Student: The target is a polyketide cyclase from Microbacteriaceae, with this sequence: MASAKALIVIRKPVSEVFEYTASAENGPAFIPNLNENTNITPEKAGVDQTFDWRFNMAGADLRGKAEGIAFDVDKKVTLRLTGDVNATWDYTFEDLGDGTTRITTEILYEIEPTVLQKVVNAALLDRINQNTIEQMFDNLKLILESDD

The starting minibinder is: SQEEVDAVLEQSRREIPRGFDRAVRYFRRRAERGDLHPGFSLLQGLNAIAYAKQRRAKKRLRALA

The predicted pose of the binder on its target:
């Protein structure tokens, strides 16, 4: 069991940060190396929403499913991931006032042993994944704060 | 109409360079503070902006169809 954790402050209202982050169709825009989220059903995010994901992890093309397991508007989204990676992916949101939001993520994950044989530099994988999550929040901030 | 399509494409064309300028300034300020994470990628940040703006344009074009 491994983990990655990050936080960032985004100068946008909590409802805007939550709505963008919680929409599975937006994932490939801000999550590094996430190639696609497909078969998103039902269309509206929430508990029991499911989708298929495809992700490149250190050279390996990984696939699986995600399911919404917690959805508290403007406060929390939690996804259960299964497949080549088994994970609990959590986002929490804090309204700081003044149109500013703190978002925190914590991801607890296990990678199937046969997947570890396919990755480049498996010994560095936890560091690579932590760097990815930090980059993810930089990307999210840039997207949200660059809008018209 | 073609006029509406052209307007959507032109807005996207303007938005991407502005987003790139913001990203460069953001990462430069973090670098000056010693605040960049070890795996920092400017390219990933620029691609995120371009991808997000392109997706927005695609959705708007589909709504015109």
């Amino acid at each position: 069991m491994a983990s990655a954790k990050a936080l960032i402050v985004i100068r946008k209202p909590v409802s805007e940060v939550f709505e963008y982050t919680a929409s599975a169709e937006n994932g490939p825009a801000f999550i590094p190396n996430l190639n696609e989220n497909t078969n998103i059903t039902p269309e509206k995010a929430g508990v029991d929403q499911t989708f298929d994901w495809r992700f490149n992890m250190a050279g390996a093309d990984l696939r699986g499913k995600a399911e919404g397991i917690a959805f508290d508007v403007d406060k929390k989204v939690t996804l259960r991931l299964t497949g080549d990676v088994n994970a609990t992916w959590d986002y929490t949101f804090e309204d700081l006032g003044d149109g500013t939001t703190r978002i925190t993520t914590e991801i607890l994950y296990e990678i199937e042993p046969t997947v570890l044989q396919k990755v480049v530099n498996a010994a560095l994988l936890d560091r690579i994944n932590q760097n990815t999550i930090e980059q993810m929040f930089d990307n999210l901030k840039l997207i949200l704060e660059s809008d018209d | 109409s073609q006029e509406e399509v052209d307007a959507v494409l032109e807005q996207s064309r303007r938005e991407i360079p502005r987003g790139f300028d913001r990203a460069v300034r953001y990462f430069r300020r973090r670098a000056e503070r010693g605040d960049l994470h070890p795996g920092f990628s400017l390219l990933q940040g620029l691609n995120a902006i371009a991808y997000a703006k392109q997706r927005r344009a695609k959705k708007r074009l589909r709504a015109l169809a």

All structures and binding effects discussed here are predictions, and none has been measured.

The first trial is I49S, in the binder's second helix, where the isoleucine packs against target L142. What happens?

Tutor: It ranks far lower than the starting design, and no reliable bound arrangement emerges. Serine is small and polar, so it probably leaves the greasy side chain of L142 poorly covered.

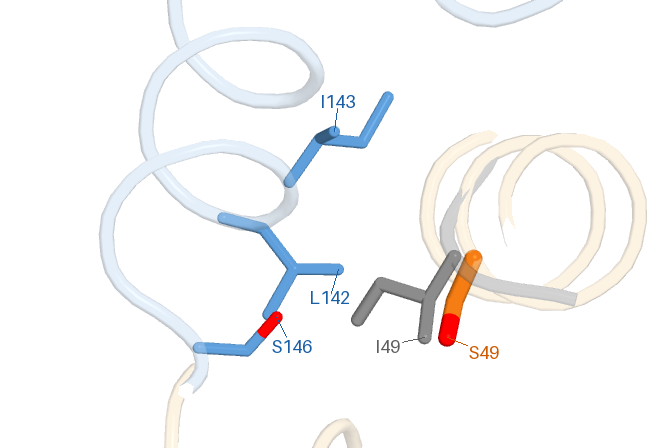
I49S near target L142, I143 and S146, with the old side chain gray, the new one orange and target residues blue. Dashes in these pictures mark polar contacts in a single prediction; the text goes by what most predictions agree on, which may be fewer bonds.

Student: What about E15N, in the binder's first helix? That glutamate has no consistent contact with the target.

Tutor: The predicted effect is strongly negative, and the binder's placement becomes uncertain. The contacts don't explain this, though asparagine generally suits helices less well than glutamate.

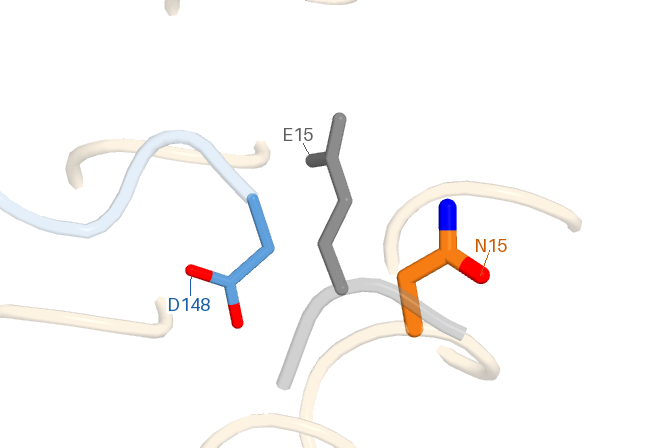
E15N shown with target D148.

Student: A52V changes a second-helix alanine that rests against target I143. How does it fare?

Tutor: It comes out far behind in the prediction, with no dependable model of the complex. Valine is also nonpolar, but it branches right next to the backbone, and the space against I143 may only admit something as small as alanine.

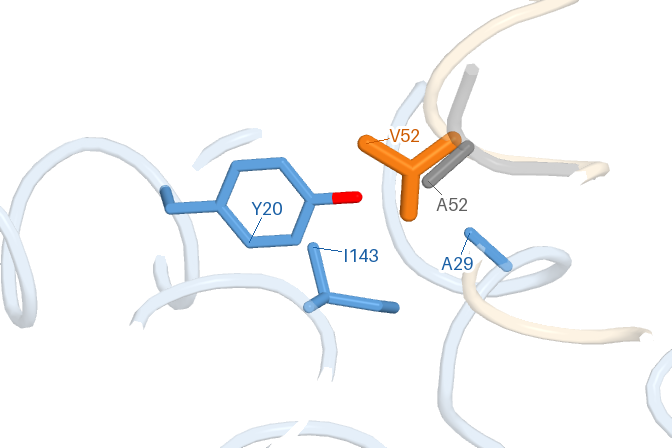
A52V laid onto the earlier design's pose, with target Y20, A29 and I143.

Student: H37 sits in the binder's loop, packing against target E134 and Q135 and hydrogen bonding to Q135. What does H37N do?

Tutor: It ranks about level, so the starting design remains the running best. The asparagine only grazes target E134 and D138. Binder R22 also loses its packing on target S146, and binder Q44 its packing on target P32. The histidine's particular contacts seem dispensable, at least with this replacement.

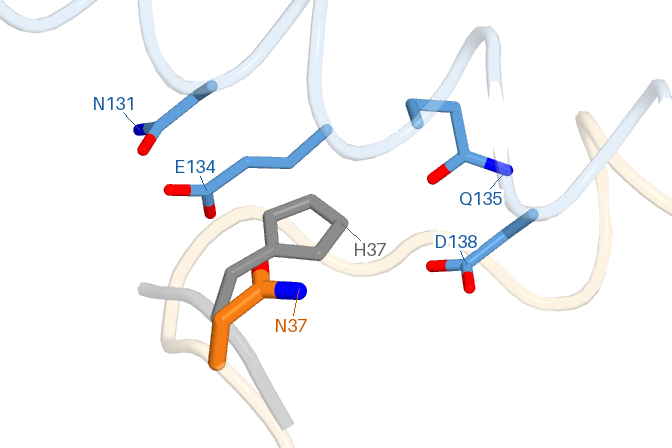
H37N among target N131, E134, Q135 and D138.

Student: And H37Q, replacing the same histidine beside target E134 and Q135?

Tutor: That ranks far lower, and the prediction cannot place the binder convincingly. Glutamine is just one carbon longer than asparagine, so polarity alone is evidently insufficient. Perhaps the loop needs a polar group close to the backbone, as histidine and asparagine both provide.

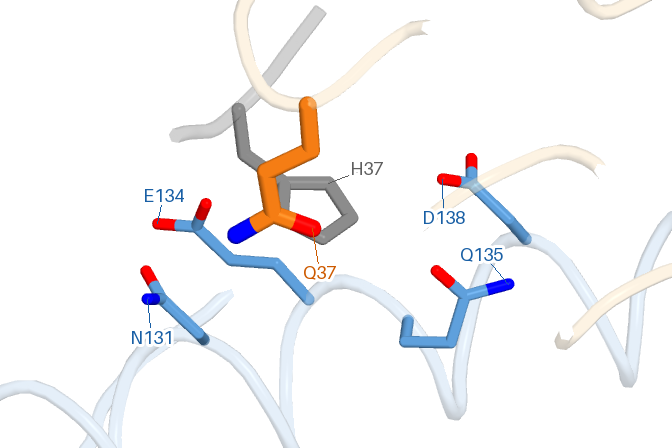
H37Q superimposed on the earlier design's pose, with target N131, E134, Q135 and D138.

Student: F40H is also in the loop, where the phenylalanine only brushes target Q135. What is the result?

Tutor: A large negative predicted effect, with no trustworthy bound structure. Such a faint contact hardly accounts for that. The nonpolar ring may support the binder's own shape in a way that the more polar histidine cannot.

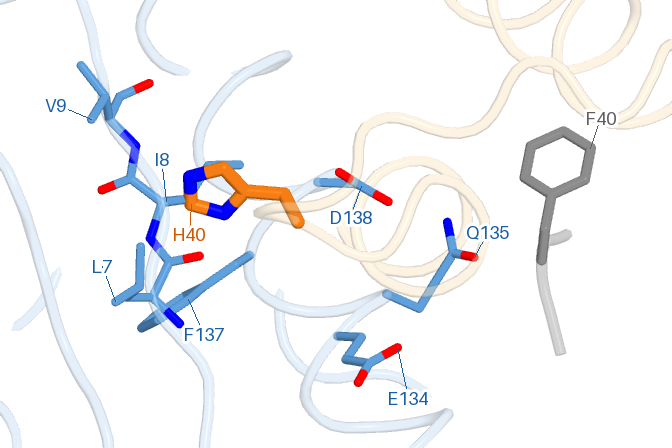
F40H laid onto the earlier design's pose, with target residues including E134, Q135, F137 and D138.

Student: Q44, in the binder's second helix, packs against target P32 and Q135. How does Q44N compare?

Tutor: It ranks higher and becomes the running best. Asparagine keeps both packing contacts and adds a hydrogen bond to target N139, although binder A48 stops packing on target I143. The shorter side chain probably puts its amide at a better distance to pair with the amide of N139.

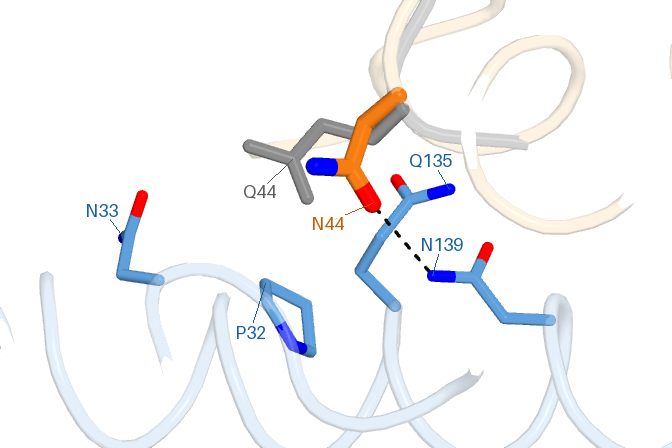
Q44N with target P32, N33, Q135 and N139.

Student: With N44 carried forward, the next mutation is its neighbor, G45S. The glycine makes only glancing contact with target Q135 and N139. What follows?

Tutor: It comes out far ahead in the prediction, so the running best now carries Q44N and G45S. The serine hydrogen bonds to both Q135 and N139. Farther away, binder R14 gains a salt bridge to target D148, and binder E15 packs against target D147 despite their like charges. A small hydroxyl likely fits the gap by those amides, and replacing flexible glycine may also steady the helix.

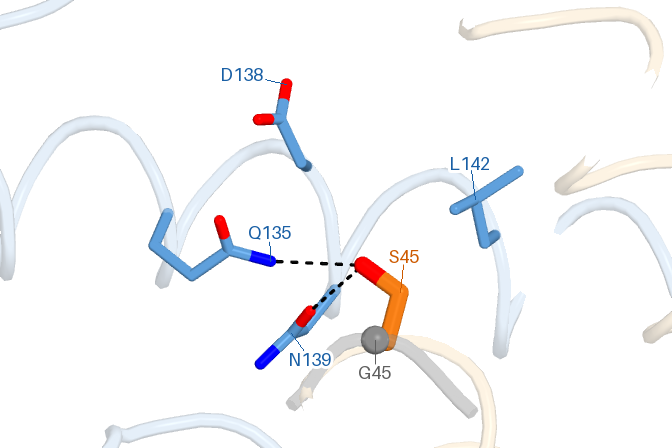
G45S with target Q135, D138, N139 and L142.

Student: Q11, in the binder's first helix, lightly touches target D148. What about Q11R?

Tutor: It ranks lower than the running best. Arginine might seem a natural partner for aspartate, but it too only skims D148. Meanwhile, binder R14 loses its salt bridge to D148, and binder E15 loses its packing on target D147 and its hydrogen bond to the D148 backbone. The cost may lie in disturbing these neighbors.

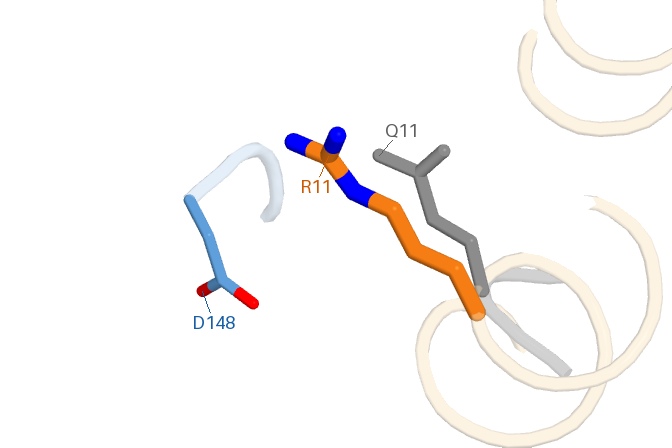
Q11R beside target D148.

Student: In the running best, second-helix A48 packs against target N139. How does A48M do?

Tutor: It falls far behind in the prediction. Methionine reaches target A29 and F30 as well as N139, but binder R14 and E15 lose contacts with target D147 and D148. The extra bulk probably shifts how the binder sits, so touching more of the target here brings no net benefit.

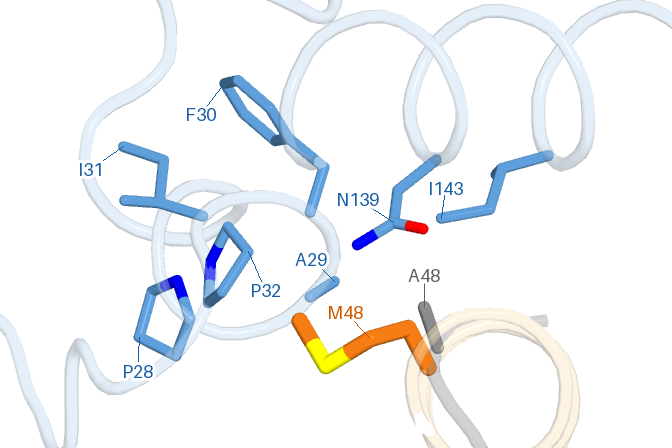
A48M among target residues including A29, F30, N139 and I143.

Student: Loop residue S41 hydrogen bonds to target Q135 through its backbone. What is the effect of S41T?

Tutor: The predicted effect is large and negative. The backbone bond survives, while binder E15 loses its packing on target D147 and D148. Threonine retains a hydroxyl, so its added methyl group may strain the loop, though the local contacts show no clear cause.

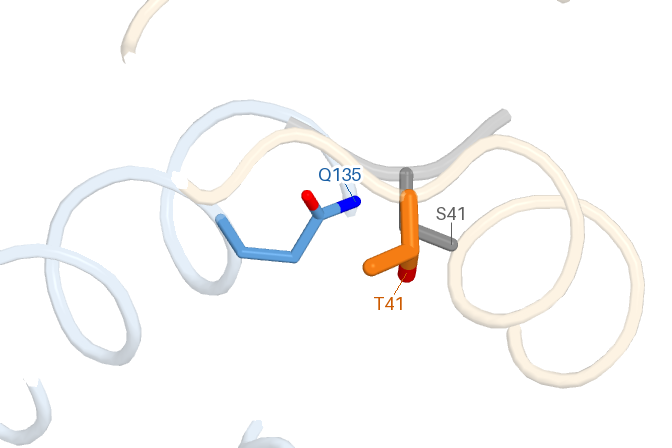
S41T next to target Q135.

Student: Second-helix K53 hydrogen bonds to target S146 and the backbone of I143, packs on S146, and forms a salt bridge with D147. What happens with K53Y?

Tutor: It ranks lower. Tyrosine keeps the backbone bond and packs on I143, but gives up S146 and the salt bridge. Binder R22 gains a hydrogen bond to the backbone of target L142, while binder R14 and E15 lose contacts at the target's acidic tail, D147 and D148. A flexible, positive side chain seems better suited here than a neutral ring.

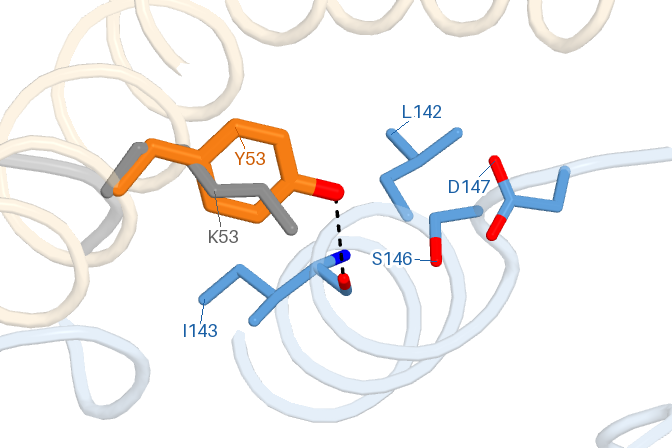
K53Y with target L142, I143, S146 and D147.

Student: G39, in the binder's loop, just grazes target N131 and Q135. How does G39S turn out?

Tutor: Far behind the running best in the prediction. The serine packs on N131 and hydrogen bonds to it, yet binder N44 loses its packing on target Q135, and binder E15 its packing on target D147. Glycine permits backbone angles that other residues resist, and this loop may depend on them.

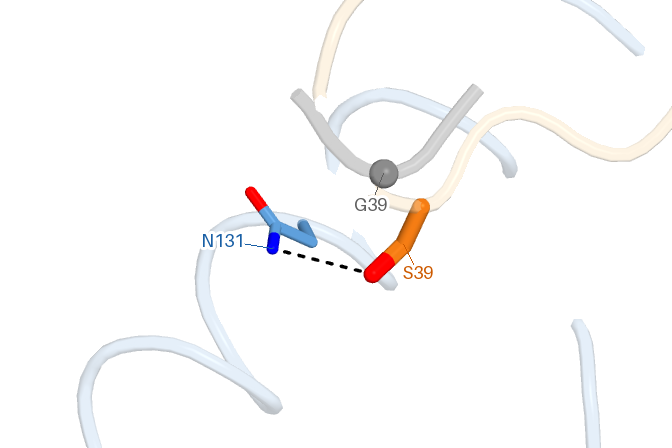
G39S beside target N131.

Student: What about Q11A, shortening the binder glutamine that lightly touches target D148?

Tutor: The predicted effect is negative. Alanine makes no lasting target contact, and binder R14 and E15 lose the same contacts with the tail as they did with Q11R. Since both a longer and a shorter residue do this, glutamine may be helping to keep that local arrangement in place.

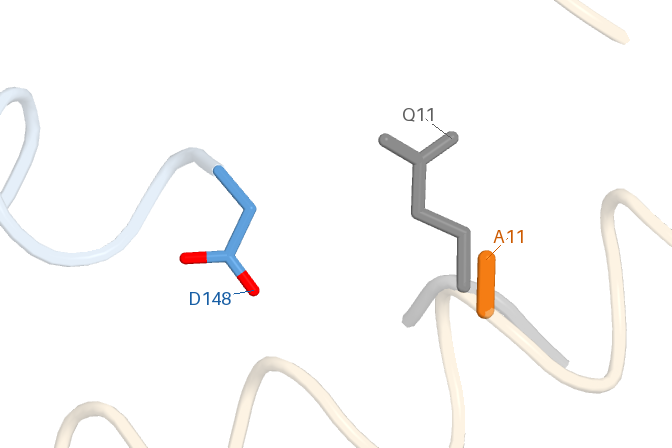
Q11A shown with target D148.

Student: A48V returns to the binder alanine that lies against target N139. Where does it rank?

Tutor: Far lower, and the complex can no longer be modelled with confidence. Together with the methionine result, this suggests that the second helix lies too close to the target here for a larger side chain, whether long or branched.

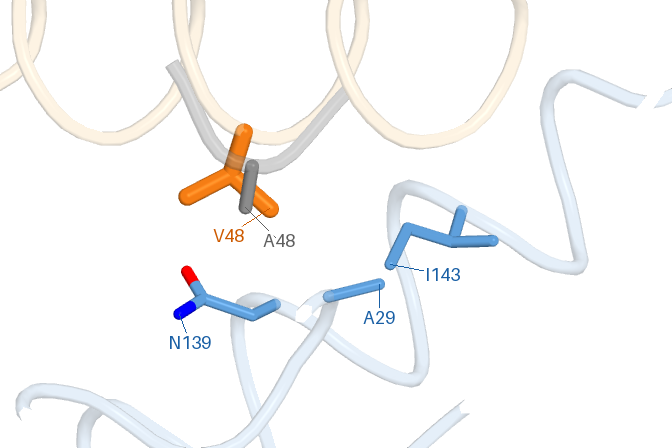
A48V laid onto the earlier design's pose, with target A29, N139 and I143.

Student: And I49E, replacing the binder isoleucine that packs on target L142?

Tutor: It comes out far behind in the prediction, without a credible bound arrangement. Glutamate is larger than serine, but it would put a charge against a leucine. Both results point to a need for a nonpolar side chain at this position.

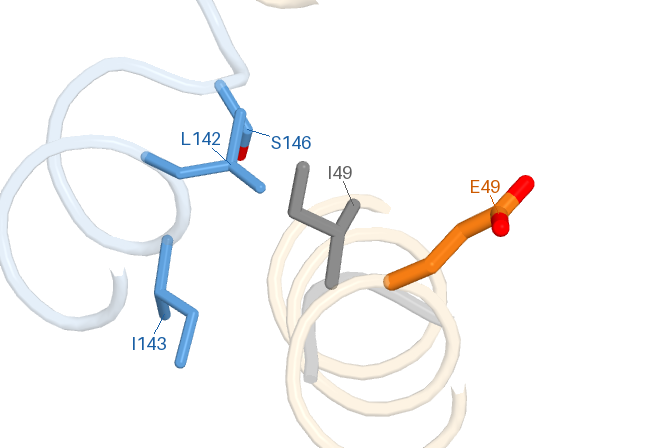
I49E near target L142, I143 and S146.

Student: S41A removes the hydroxyl from the loop serine whose backbone bonds to target Q135. What does that do?

Tutor: It ranks far lower, and the binder's position is left unresolved. Alanine has the same backbone groups, so the side chain apparently matters too. Serine may shape the loop with its hydroxyl while being small enough to fit, a combination neither alanine nor threonine offers.

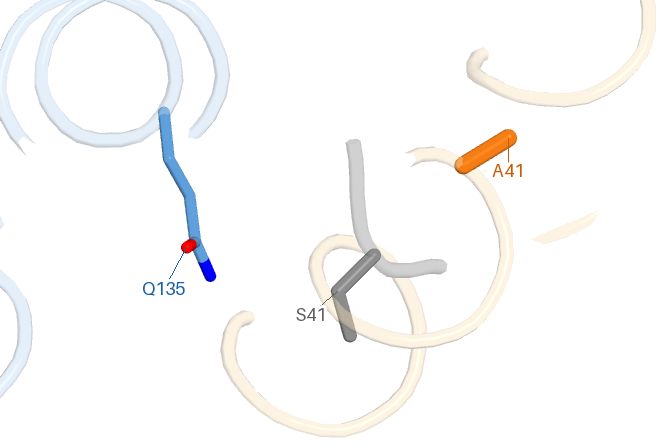
S41A next to target Q135.

Student: In the running best, binder E15 packs against target D147 and D148, close to their like charges, and hydrogen bonds to the D148 backbone. What about E15P?

Tutor: The predicted effect is strongly negative. Proline has no stable contact with the target. Binder R14 loses its salt bridge to D148, and binder R18 and R22 lose hydrogen bonds to the backbones of target S146 and E145, respectively. Proline may distort the helix presenting these arginines, besides removing the glutamate's own contacts.

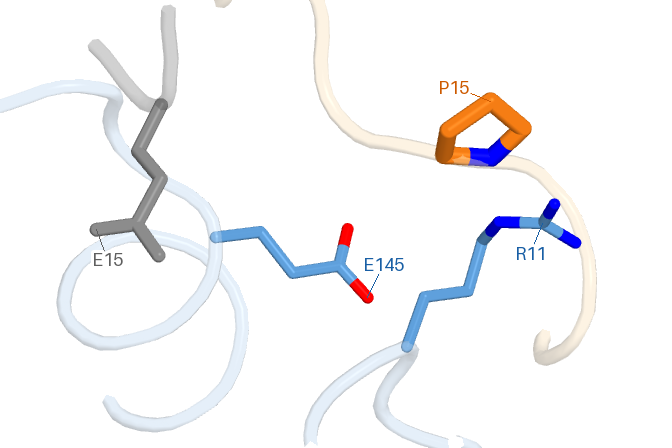
E15P with target R11 and E145, the old binder laid onto the new pose.

Student: And E15T, at the same glutamate beside target D147 and D148?

Tutor: It ranks far lower. Threonine makes no sustained target contact. Binder K53 gains a hydrogen bond to the backbone of target S146, but binder R14 and R18 lose the same bonds as with proline, and R22 stops packing on target E145. Asparagine, proline and threonine all suit helices less well than glutamate. Since E15N ranked far lower before this position had steady target contacts, support for the helix is a plausible common explanation.

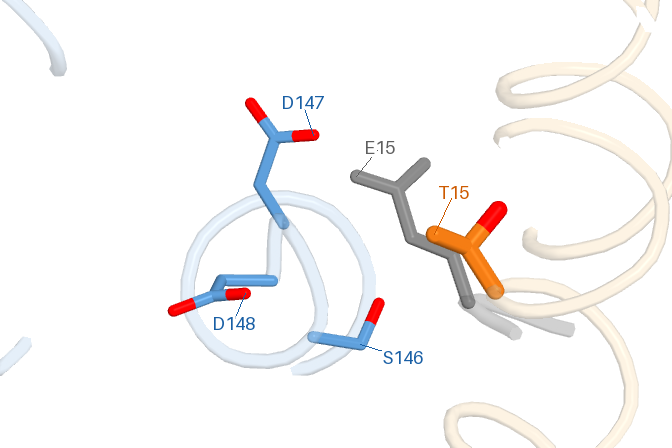
E15T with target S146, D147 and D148.

Student: Which design is best overall?

Tutor: The one carrying Q44N and G45S. It ranks far higher than the start, and its interface is predicted with confidence. Its sequence is: SQEEVDAVLEQSRREIPRGFDRAVRYFRRRAERGDLHPGFSLLNSLNAIAYAKQRRAKKRLRALA

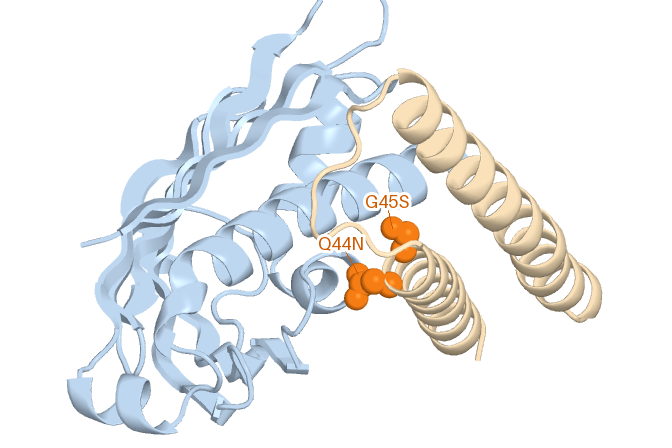
The final complex, with the target pale blue, the binder pale orange and the side chains that differ from the start as orange spheres.

Student: So what does this target want from a binder?

Tutor: The predictions favor nonpolar cover for target L142 and I143, supplied by binder I49 and A52 along with A23, Y26 and F27. Beside that patch, the amides of target Q135 and N139 suit short polar partners, N44 and S45. Binder positions 48 and 52 do best as alanine among the residues tried.

Around the edge, the modelled interface pairs target acids with positive binder residues: D138 with R30, D147 with K53 and R56, D148 with R14 and R18, and E25 with R55 and K59. Of these, only K53 is tested by mutation, and the same holds for none of A23, Y26 and F27, so their importance rests on modelled contacts.

The predictions also favor keeping residues that may support the binder's shape: Q11 and E15 in the first helix, and G39, F40 and S41 in the loop, with histidine or asparagine at 37. They disfavor polar or charged residues at 49, extra bulk at 48 and 52, poor helix formers at 15, and mutations that gain a local contact while unsettling the rest of the interface.